# A nanobody interface on a Comamonadaceae DUF1311 protein

Target, a DUF1311 domain-containing protein from Comamonadaceae: MQRWVVMGLSLWLLAWGAAAQTRGDQAFTCQRAASKIDGLIEDWHAMVLEYQAEAKNPSVLQMWAEHRKGRLKTNFQKHCNRQWENHQAIFVCFSGSVTELGLALCRQVDTNPNDWQYKP

Starting nanobody (VHH): QVQLQESGGGSVQAGGSLRLSCVASGSTSGIYITDWYRQAPGKQRELVAGIVRDGSTYYGDFVKGRFTISRDNAKNTVYLQMDSLKPEDTAVYYCAAFYIDSSNNIRVYWGHGTQVTVSS

Here is the predicted structure of the unmutated complex.
């Protein structure tokens, strides 16, 4: 109750409000997604190295290389903004992730028939 | 199929230099990244250096400019020049190739490793 109506908001209200506030939500989501990706990419890359968990899309390798060069956070944020209309759901998923497995599983929420690919 | 073979390891005094080679054979055109890793007894494997198909490079934090990764595409060989060697650099050094096939699947191929020993 007092801990913000946002904490108790139904998914129905969030879906309704998201359609009305796309631009503000986009900028915030893309910034958060970029931070999550940059913070977890070392573990995500290690998981690929051990298990080849992302066999269908080489984006993790490109993001890893950009992370090592200090460019990933900025470039991912730009990528997210460019691809927002095509791949919103995966970026929302990335923005809420706390583990590399969670990031890898976000590919399952992509609704676009063309698979998401990272391009800086 | 890609096969990797390391060479150039050996024993050297502290302050010395070694050059490691990683020769790739087989269907090498799909290699996107070649990395060097090292593992000392009782320690976790750690990234030493990597080189991307586009020629960009990255290094592990401990390298501090002492090592240089390079590639000779005509020989399908990736080199690791190791200068100013310290006893802490003693480890088995491995190359790994991240291969992207025509279906965008990632395959990881490992070499067998080469021992580097740095005496005080």
């Amino acid at each position: 109750m007092q801990r913000w109506v946002v904490m108790g908001l139904s998914l129905w209200l969030l879906a309704w409000g998201a359609a009305a506030q796309t631009r503000g939500d986009q900028a915030f989501t893309c910034q958060r997604a970029a931070s999550k990706i940059d913070g977890l990419i070392e573990d995500w890359h290690a998981m690929v190295l051990e298990y080849q968990a992302e066999a269908k899309n080489p984006s993790v390798l490109q993001m890893w290389a950009e992370h090592r060069k200090g460019r990933l956070k900025t470039n991912f944020q730009k990528h997210c903004n460019r691809q927002w209309e095509n791949h919103q759901a995966i970026f929302v998923c990335f923005s809420g992730s706390v583990t590399e497995l969670g990031l890898a599983l976000c590919r399952q929420v992509d609704t676009n028939p063309n698979d998401w690919q990272y391009k800086p | 199929q890609v096969q990797l073979q390391e060479s150039g390891g050996g024993s050297v005094q502290a302050g010395g230099s070694l050059r490691l080679s990683c020769v790739a054979s087989g269907s090498t055109s799909g290699i996107y990244i070649t990395d060097w890793y090292r593992q000392a007894p009782g320690k976790q494997r750690e990234l030493v250096a990597g080189i991307v198909r586009d020629g960009s490079t990255y290094y592990g934090d401990f390298v501090k400019g002492r090592f240089t990764i390079s590639r000779d595409n005509a020989k399908n060989t990736v080199y690791l020049q190791m200068d100013s060697l310290k006893p802490e650099d003693t480890a088995v050094y491995y190359c790994a190739a991240f291969y992207i096939d025509s279906s965008n699947n990632i395959r990881v191929y490992w070499g067998h490793g080469t021992q580097v020993t740095v005496s005080s």

The site comprised a helical face of the target, including H45, L49, L61, W64, R68 and K69, and a loop from Q52 to N57. The nanobody's CDR2 lay against target W64, R68 and K69, while CDR3 covered target L49, L61 and the loop. Numbering runs sequentially along each chain, not by an antibody scheme.

All structures and binding effects here were computed, not measured in a laboratory. Each variant changed the working design, the best nanobody up to that point.

## The helical face and its rim

D35E+Y59L+I106V was predicted to bind more tightly than the start. In CDR1, D35 had only grazed target H45 and W64, whereas the longer E35 hydrogen-bonded to both. Binder L59 kept a backbone hydrogen bond to target R68, and V106 kept one to target A55 while losing contact with V48. A framework salt bridge to target R68 also disappeared. The glutamate's reach is a plausible source of the gain, though no change was isolated. This became the working design.

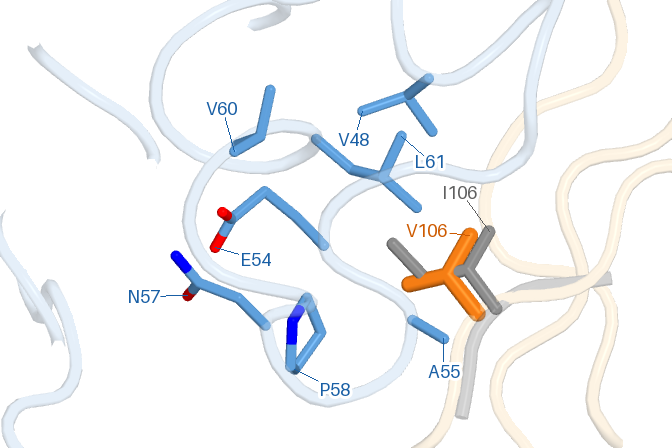
I106V near target V48, A55, P58 and L61, with the old side chain gray, the new one orange and target residues blue. In every panel, a dashed line is a polar contact in that particular model; the discussion ignores those that don't recur across predictions.

Y32V+L59D+V108Y was expected to hurt badly, and no reliable complex emerged. Binder Y32 had rested on target L61 and Q62, and V108 on target L49 and Q52. Shrinking one, enlarging the other or adding a charge beside them at 59 could each have been responsible.

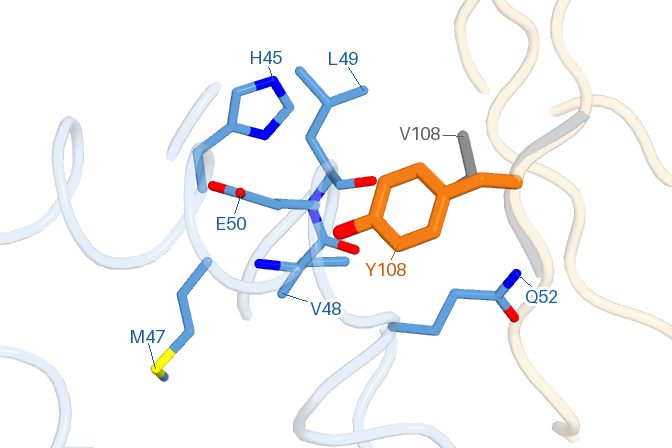
V108Y near target V48, L49 and Q52, overlaid on the earlier pose.

With I33F+N105T+R107N, the modelled interaction got much weaker and its geometry uncertain. Binder I33 had packed on target L61, where a phenyl ring may not fit. In CDR3, N105 had contacted target A55, and R107 had only brushed target Q52.

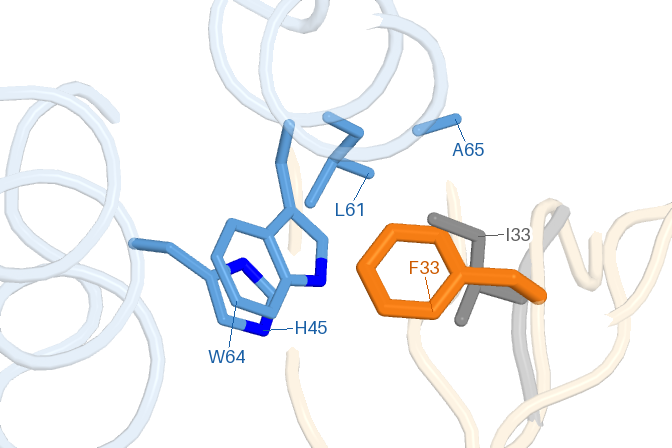
I33F near target L61 and W64, overlaid on the earlier pose.

E35D+L59Y+R107P was predicted to be very harmful, leaving no trustworthy placement. Two changes restored starting residues, giving up the glutamate that reached target H45 and W64. The proline may also have distorted the CDR3 backbone.

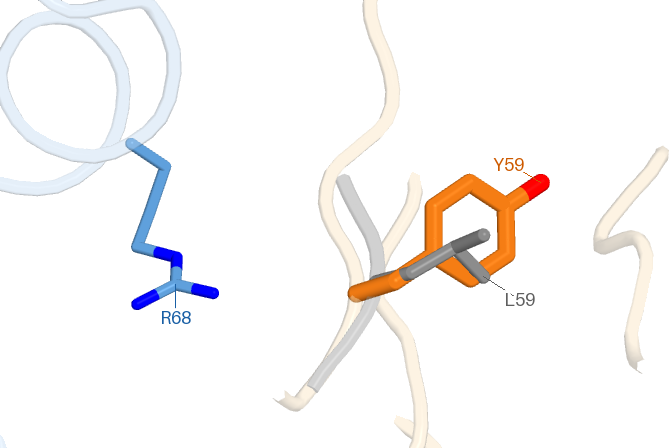
L59Y beside target R68, overlaid on the earlier pose.

L59Y+N104D+V106Y was predicted to bind far more weakly, with no dependable pose. Binder N104 and V106 had both packed on target P58, so a charge and a bulky ring arrived together on a nonpolar spot, a possible mismatch.

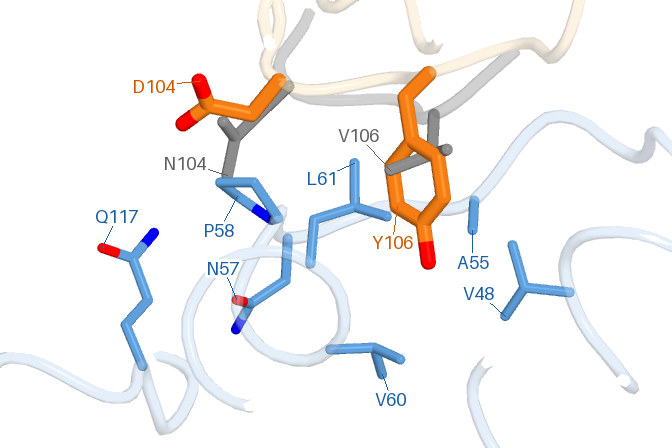
V106Y and N104D near target A55, P58 and L61.

The modelled interaction also weakened sharply with N104F+V106L+R107Q, which could not be placed with confidence. Positions 104 and 106 both became larger and more hydrophobic, perhaps crowding the approach to target P58.

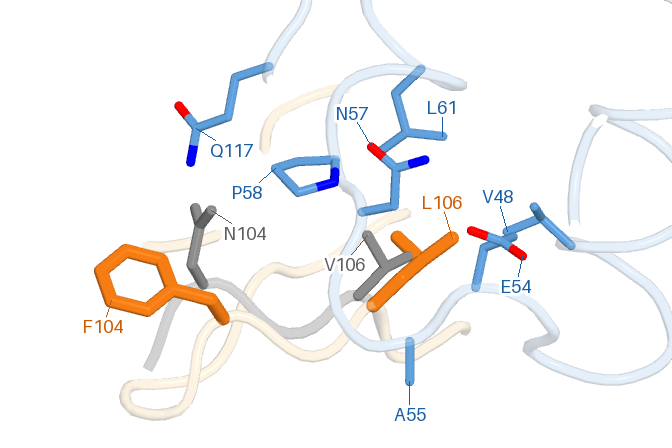
V106L and N104F near target P58 and L61, overlaid on the earlier pose.

F98L alone was expected to hurt considerably. In CDR3, F98 had covered target H45, V48, L49 and L61, and leucine retained all but V48. The smaller side chain may have underfilled the patch in this background, though the contacts hardly explain so large a drop.

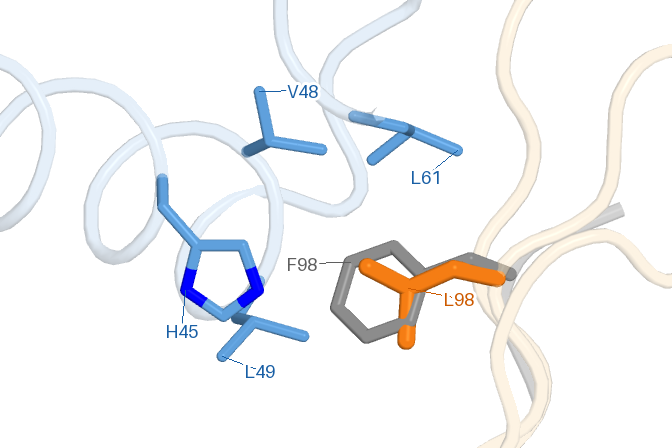
F98L among target H45, V48, L49 and L61.

## CDR2 and the patch around target R68

Y32N+Y58F+I100Y was predicted to be strongly harmful and gave no reliable pose. Phenylalanine lacks the hydroxyl with which binder Y58 could hydrogen-bond to target W64. The other changes altered two residues packed on target L61, so the cause remained unclear.

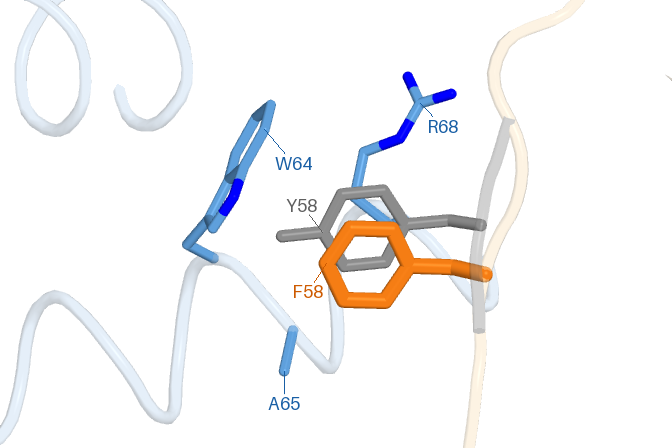
Y58F near target W64, A65 and R68.

For I33F+V106L+R107N, predicted binding was much weaker and the docking uncertain. Binder I33 and V106 had both contacted target L61, and their replacements may have fitted it poorly.

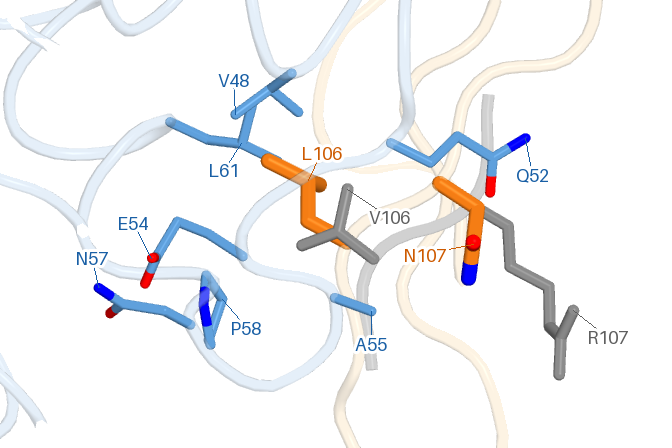
V106L and R107N near target Q52, A55 and L61, overlaid on the earlier pose.

D54F+S56G+Y58F made the modelled interaction far weaker. Binder D54 lost its salt bridge to target K69, and G56 barely reached the lysine that serine had hydrogen-bonded. F58 still lay on target R68 but no longer bonded to W64. Stripping so much polar contact from CDR2 at once probably explains the loss.

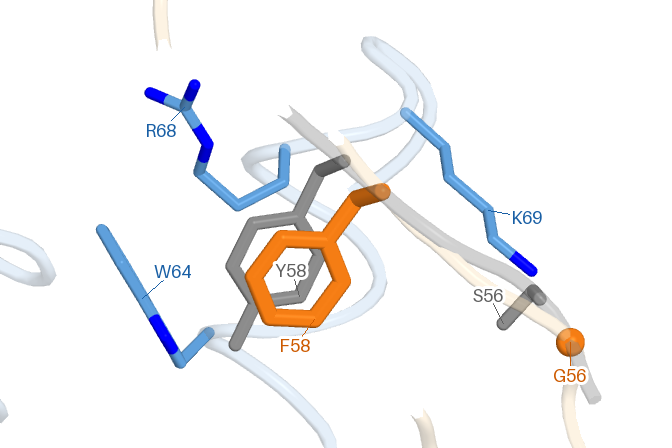
Y58F and S56G near target W64, R68 and K69.

S56Y alone was predicted to bind more tightly. Serine had contacted only target K69. Tyrosine gave up that hydrogen bond, formed one to the backbone of target R68, and packed against both residues. Arginine and lysine have long aliphatic stems, which likely suit an aromatic ring. S56Y joined the working design.

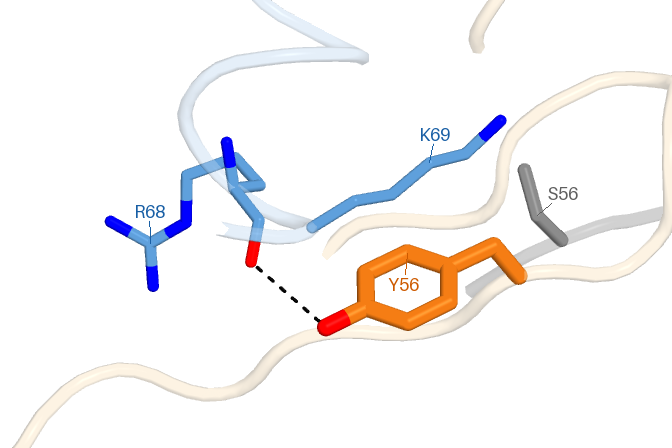
S56Y beside target R68 and K69.

D54Q+Y58T+F98L was expected to hurt severely, and the complex was left unresolved. It removed the charge paired with target K69 and the ring lying on target W64 and R68, while shrinking the side chain over target L49 and L61.

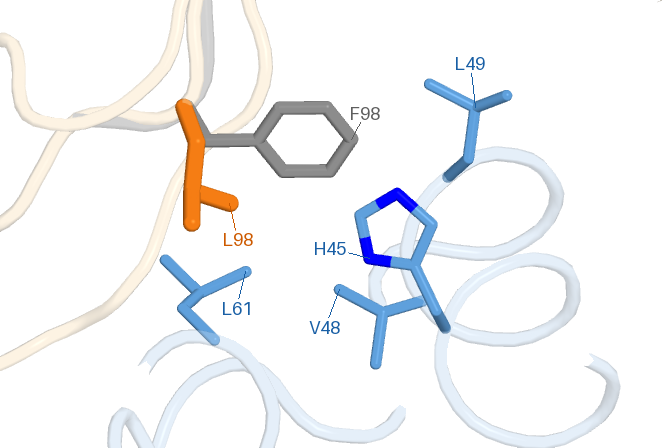
F98L near target H45, L49 and L61, overlaid on the earlier pose.

R53S+Y58F+F98L was predicted to be helpful. Neither residue at binder position 53 made a lasting target contact. F58 kept its packing on target R68 but let go of W64, and L98 touched target H45, L49 and L61 as F98 had. Binder V108 gained contact with target V48, while a framework salt bridge to target E50 was lost.

These contacts do not explain the gain. Removing an arginine near the target's basic patch may have eased repulsion, but that was not tested separately. Since F98L alone had been predicted to hurt, its effect apparently depended on the other residues. All three changes entered the working design.

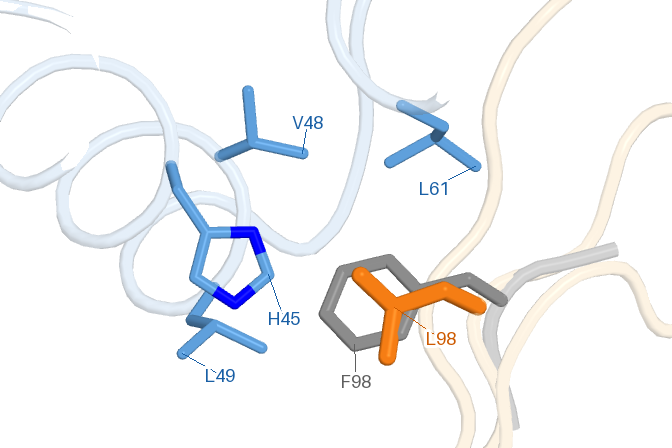
F98L against target H45, V48, L49 and L61.

## CDR3, the target loop and neighbouring contacts

S103N was predicted to be harmless, leaving binding about the same. Both residues hydrogen-bonded to target K56 through the backbone, which probably made the side chain matter little. The working design kept serine.

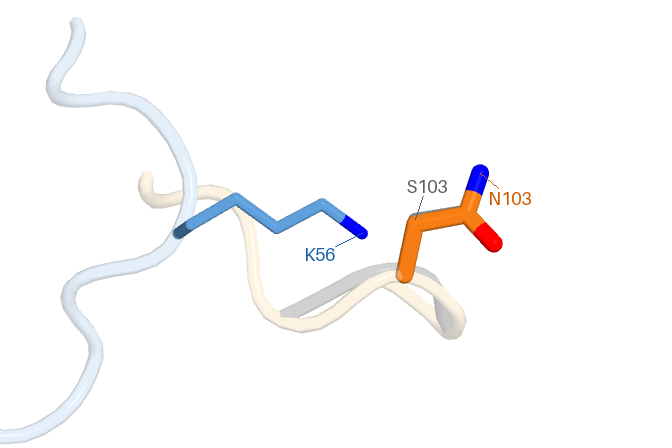
S103N beside target K56.

With Y32H+L98G+N104D, the modelled interaction got far weaker and no credible pose remained. Glycine removed the side chain covering target H45, L49 and L61, plausibly leaving a cavity. Binder residues packed on target Q62 and P58 changed too, so the blame could not be assigned.

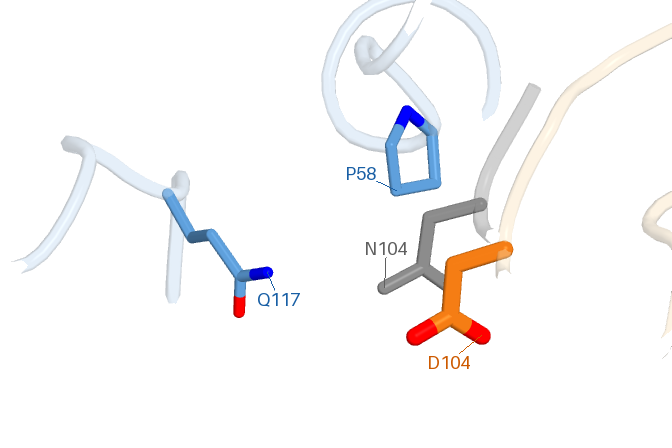
N104D near target P58 and Q117, overlaid on the earlier pose.

F58Y+N104G+V106I was predicted to bind more weakly. Binder Y58 regained its hydrogen bond to target W64, and I106 touched more target residues than valine had. However, G104 lost the backbone bond to target N57 and the packing on P58, and position 106 switched its backbone partner from target E54 to A55. Binder V108 also left target V48. A looser pairing with the loop may have outweighed the added contacts.

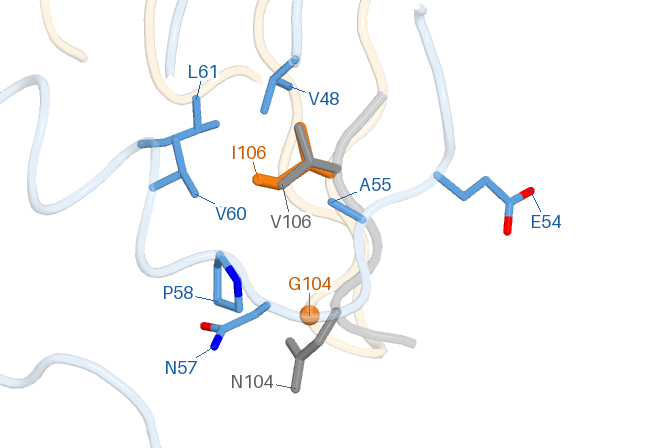
V106I and N104G near target E54, A55, N57 and P58.

Y56Q+L59D+Y99V was expected to hurt greatly, and its placement was unreliable. It removed the ring over target R68 and K69, again put aspartate at binder position 59, and shrank Y99, which had only skimmed target L61.

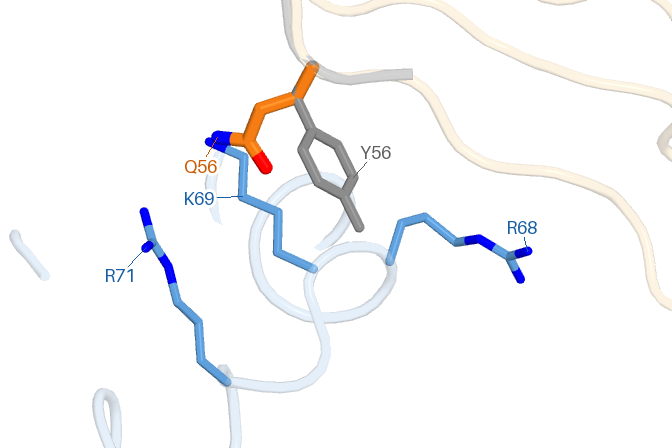
Y56Q near target R68 and K69, overlaid on the earlier pose.

Predicted binding was also far weaker for Y56S+N104G+V106L. Binder S56 hydrogen-bonded to target K69 but lost the tyrosine's packing. G104 no longer bonded to target N57, and L106 paired with target A55 instead of E54. Weakening both CDR2 and CDR3 contacts probably accounted for the drop.

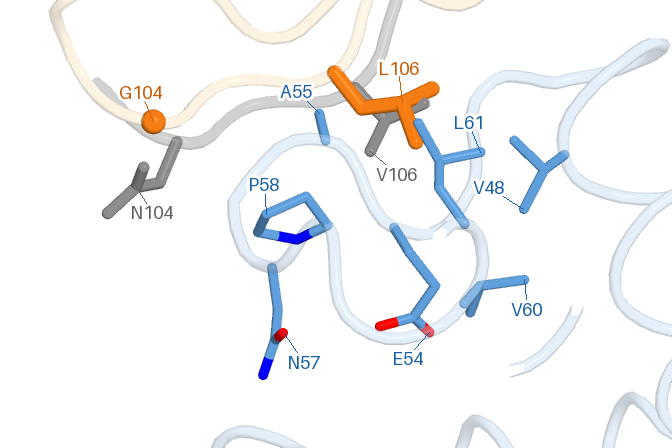
V106L and N104G near target E54, A55, P58 and L61.

## What the target wants from a binder

The best design came from the R53S+Y58F+F98L variant and carried D35E+R53S+S56Y+Y58F+Y59L+F98L+I106V overall. It was predicted to bind far more tightly than the start, with a confidently modelled interface.

Final nanobody: QVQLQESGGGSVQAGGSLRLSCVASGSTSGIYITEWYRQAPGKQRELVAGIVSDGYTFLGDFVKGRFTISRDNAKNTVYLQMDSLKPEDTAVYYCAALYIDSSNNVRVYWGHGTQVTVSS

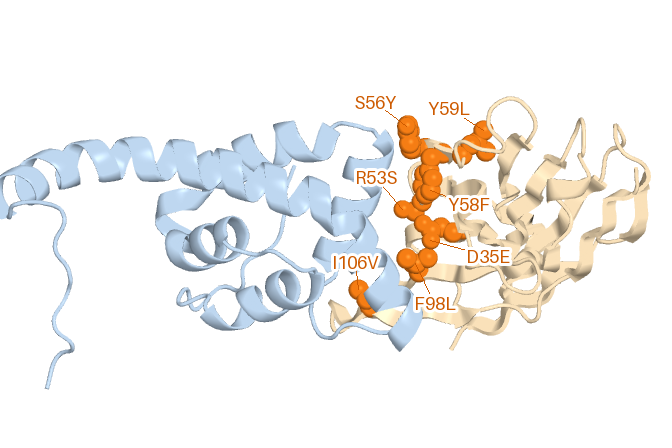
The whole final complex, with the target pale blue, the binder pale orange and side chains that differ from the start as orange spheres.

At target R68 and K69, the predictions favored tyrosine at binder position 56, the only gain traced to a single change. The best design flanked it with aspartate at 54 for a salt bridge and an aromatic ring at 58, whose hydroxyl was dispensable in that setting.

On the helical face, they favored glutamate at 35, long enough to reach target H45 and W64, and hydrophobic cover of target L49 and L61 from binder Y32, I100, V108, W110 and position 98. Whether phenylalanine or leucine served at 98 depended on the background. Along the target loop, they favored N104 and a compact V106, within a CDR3 held by backbone hydrogen bonds.

The predictions argued against removing the charge at binder position 54, putting aspartate at 59, replacing N104, enlarging 33 or 106, and placing glycine at 56 or 98. These changes were tried only in combinations, so they remain cautions rather than individual rules.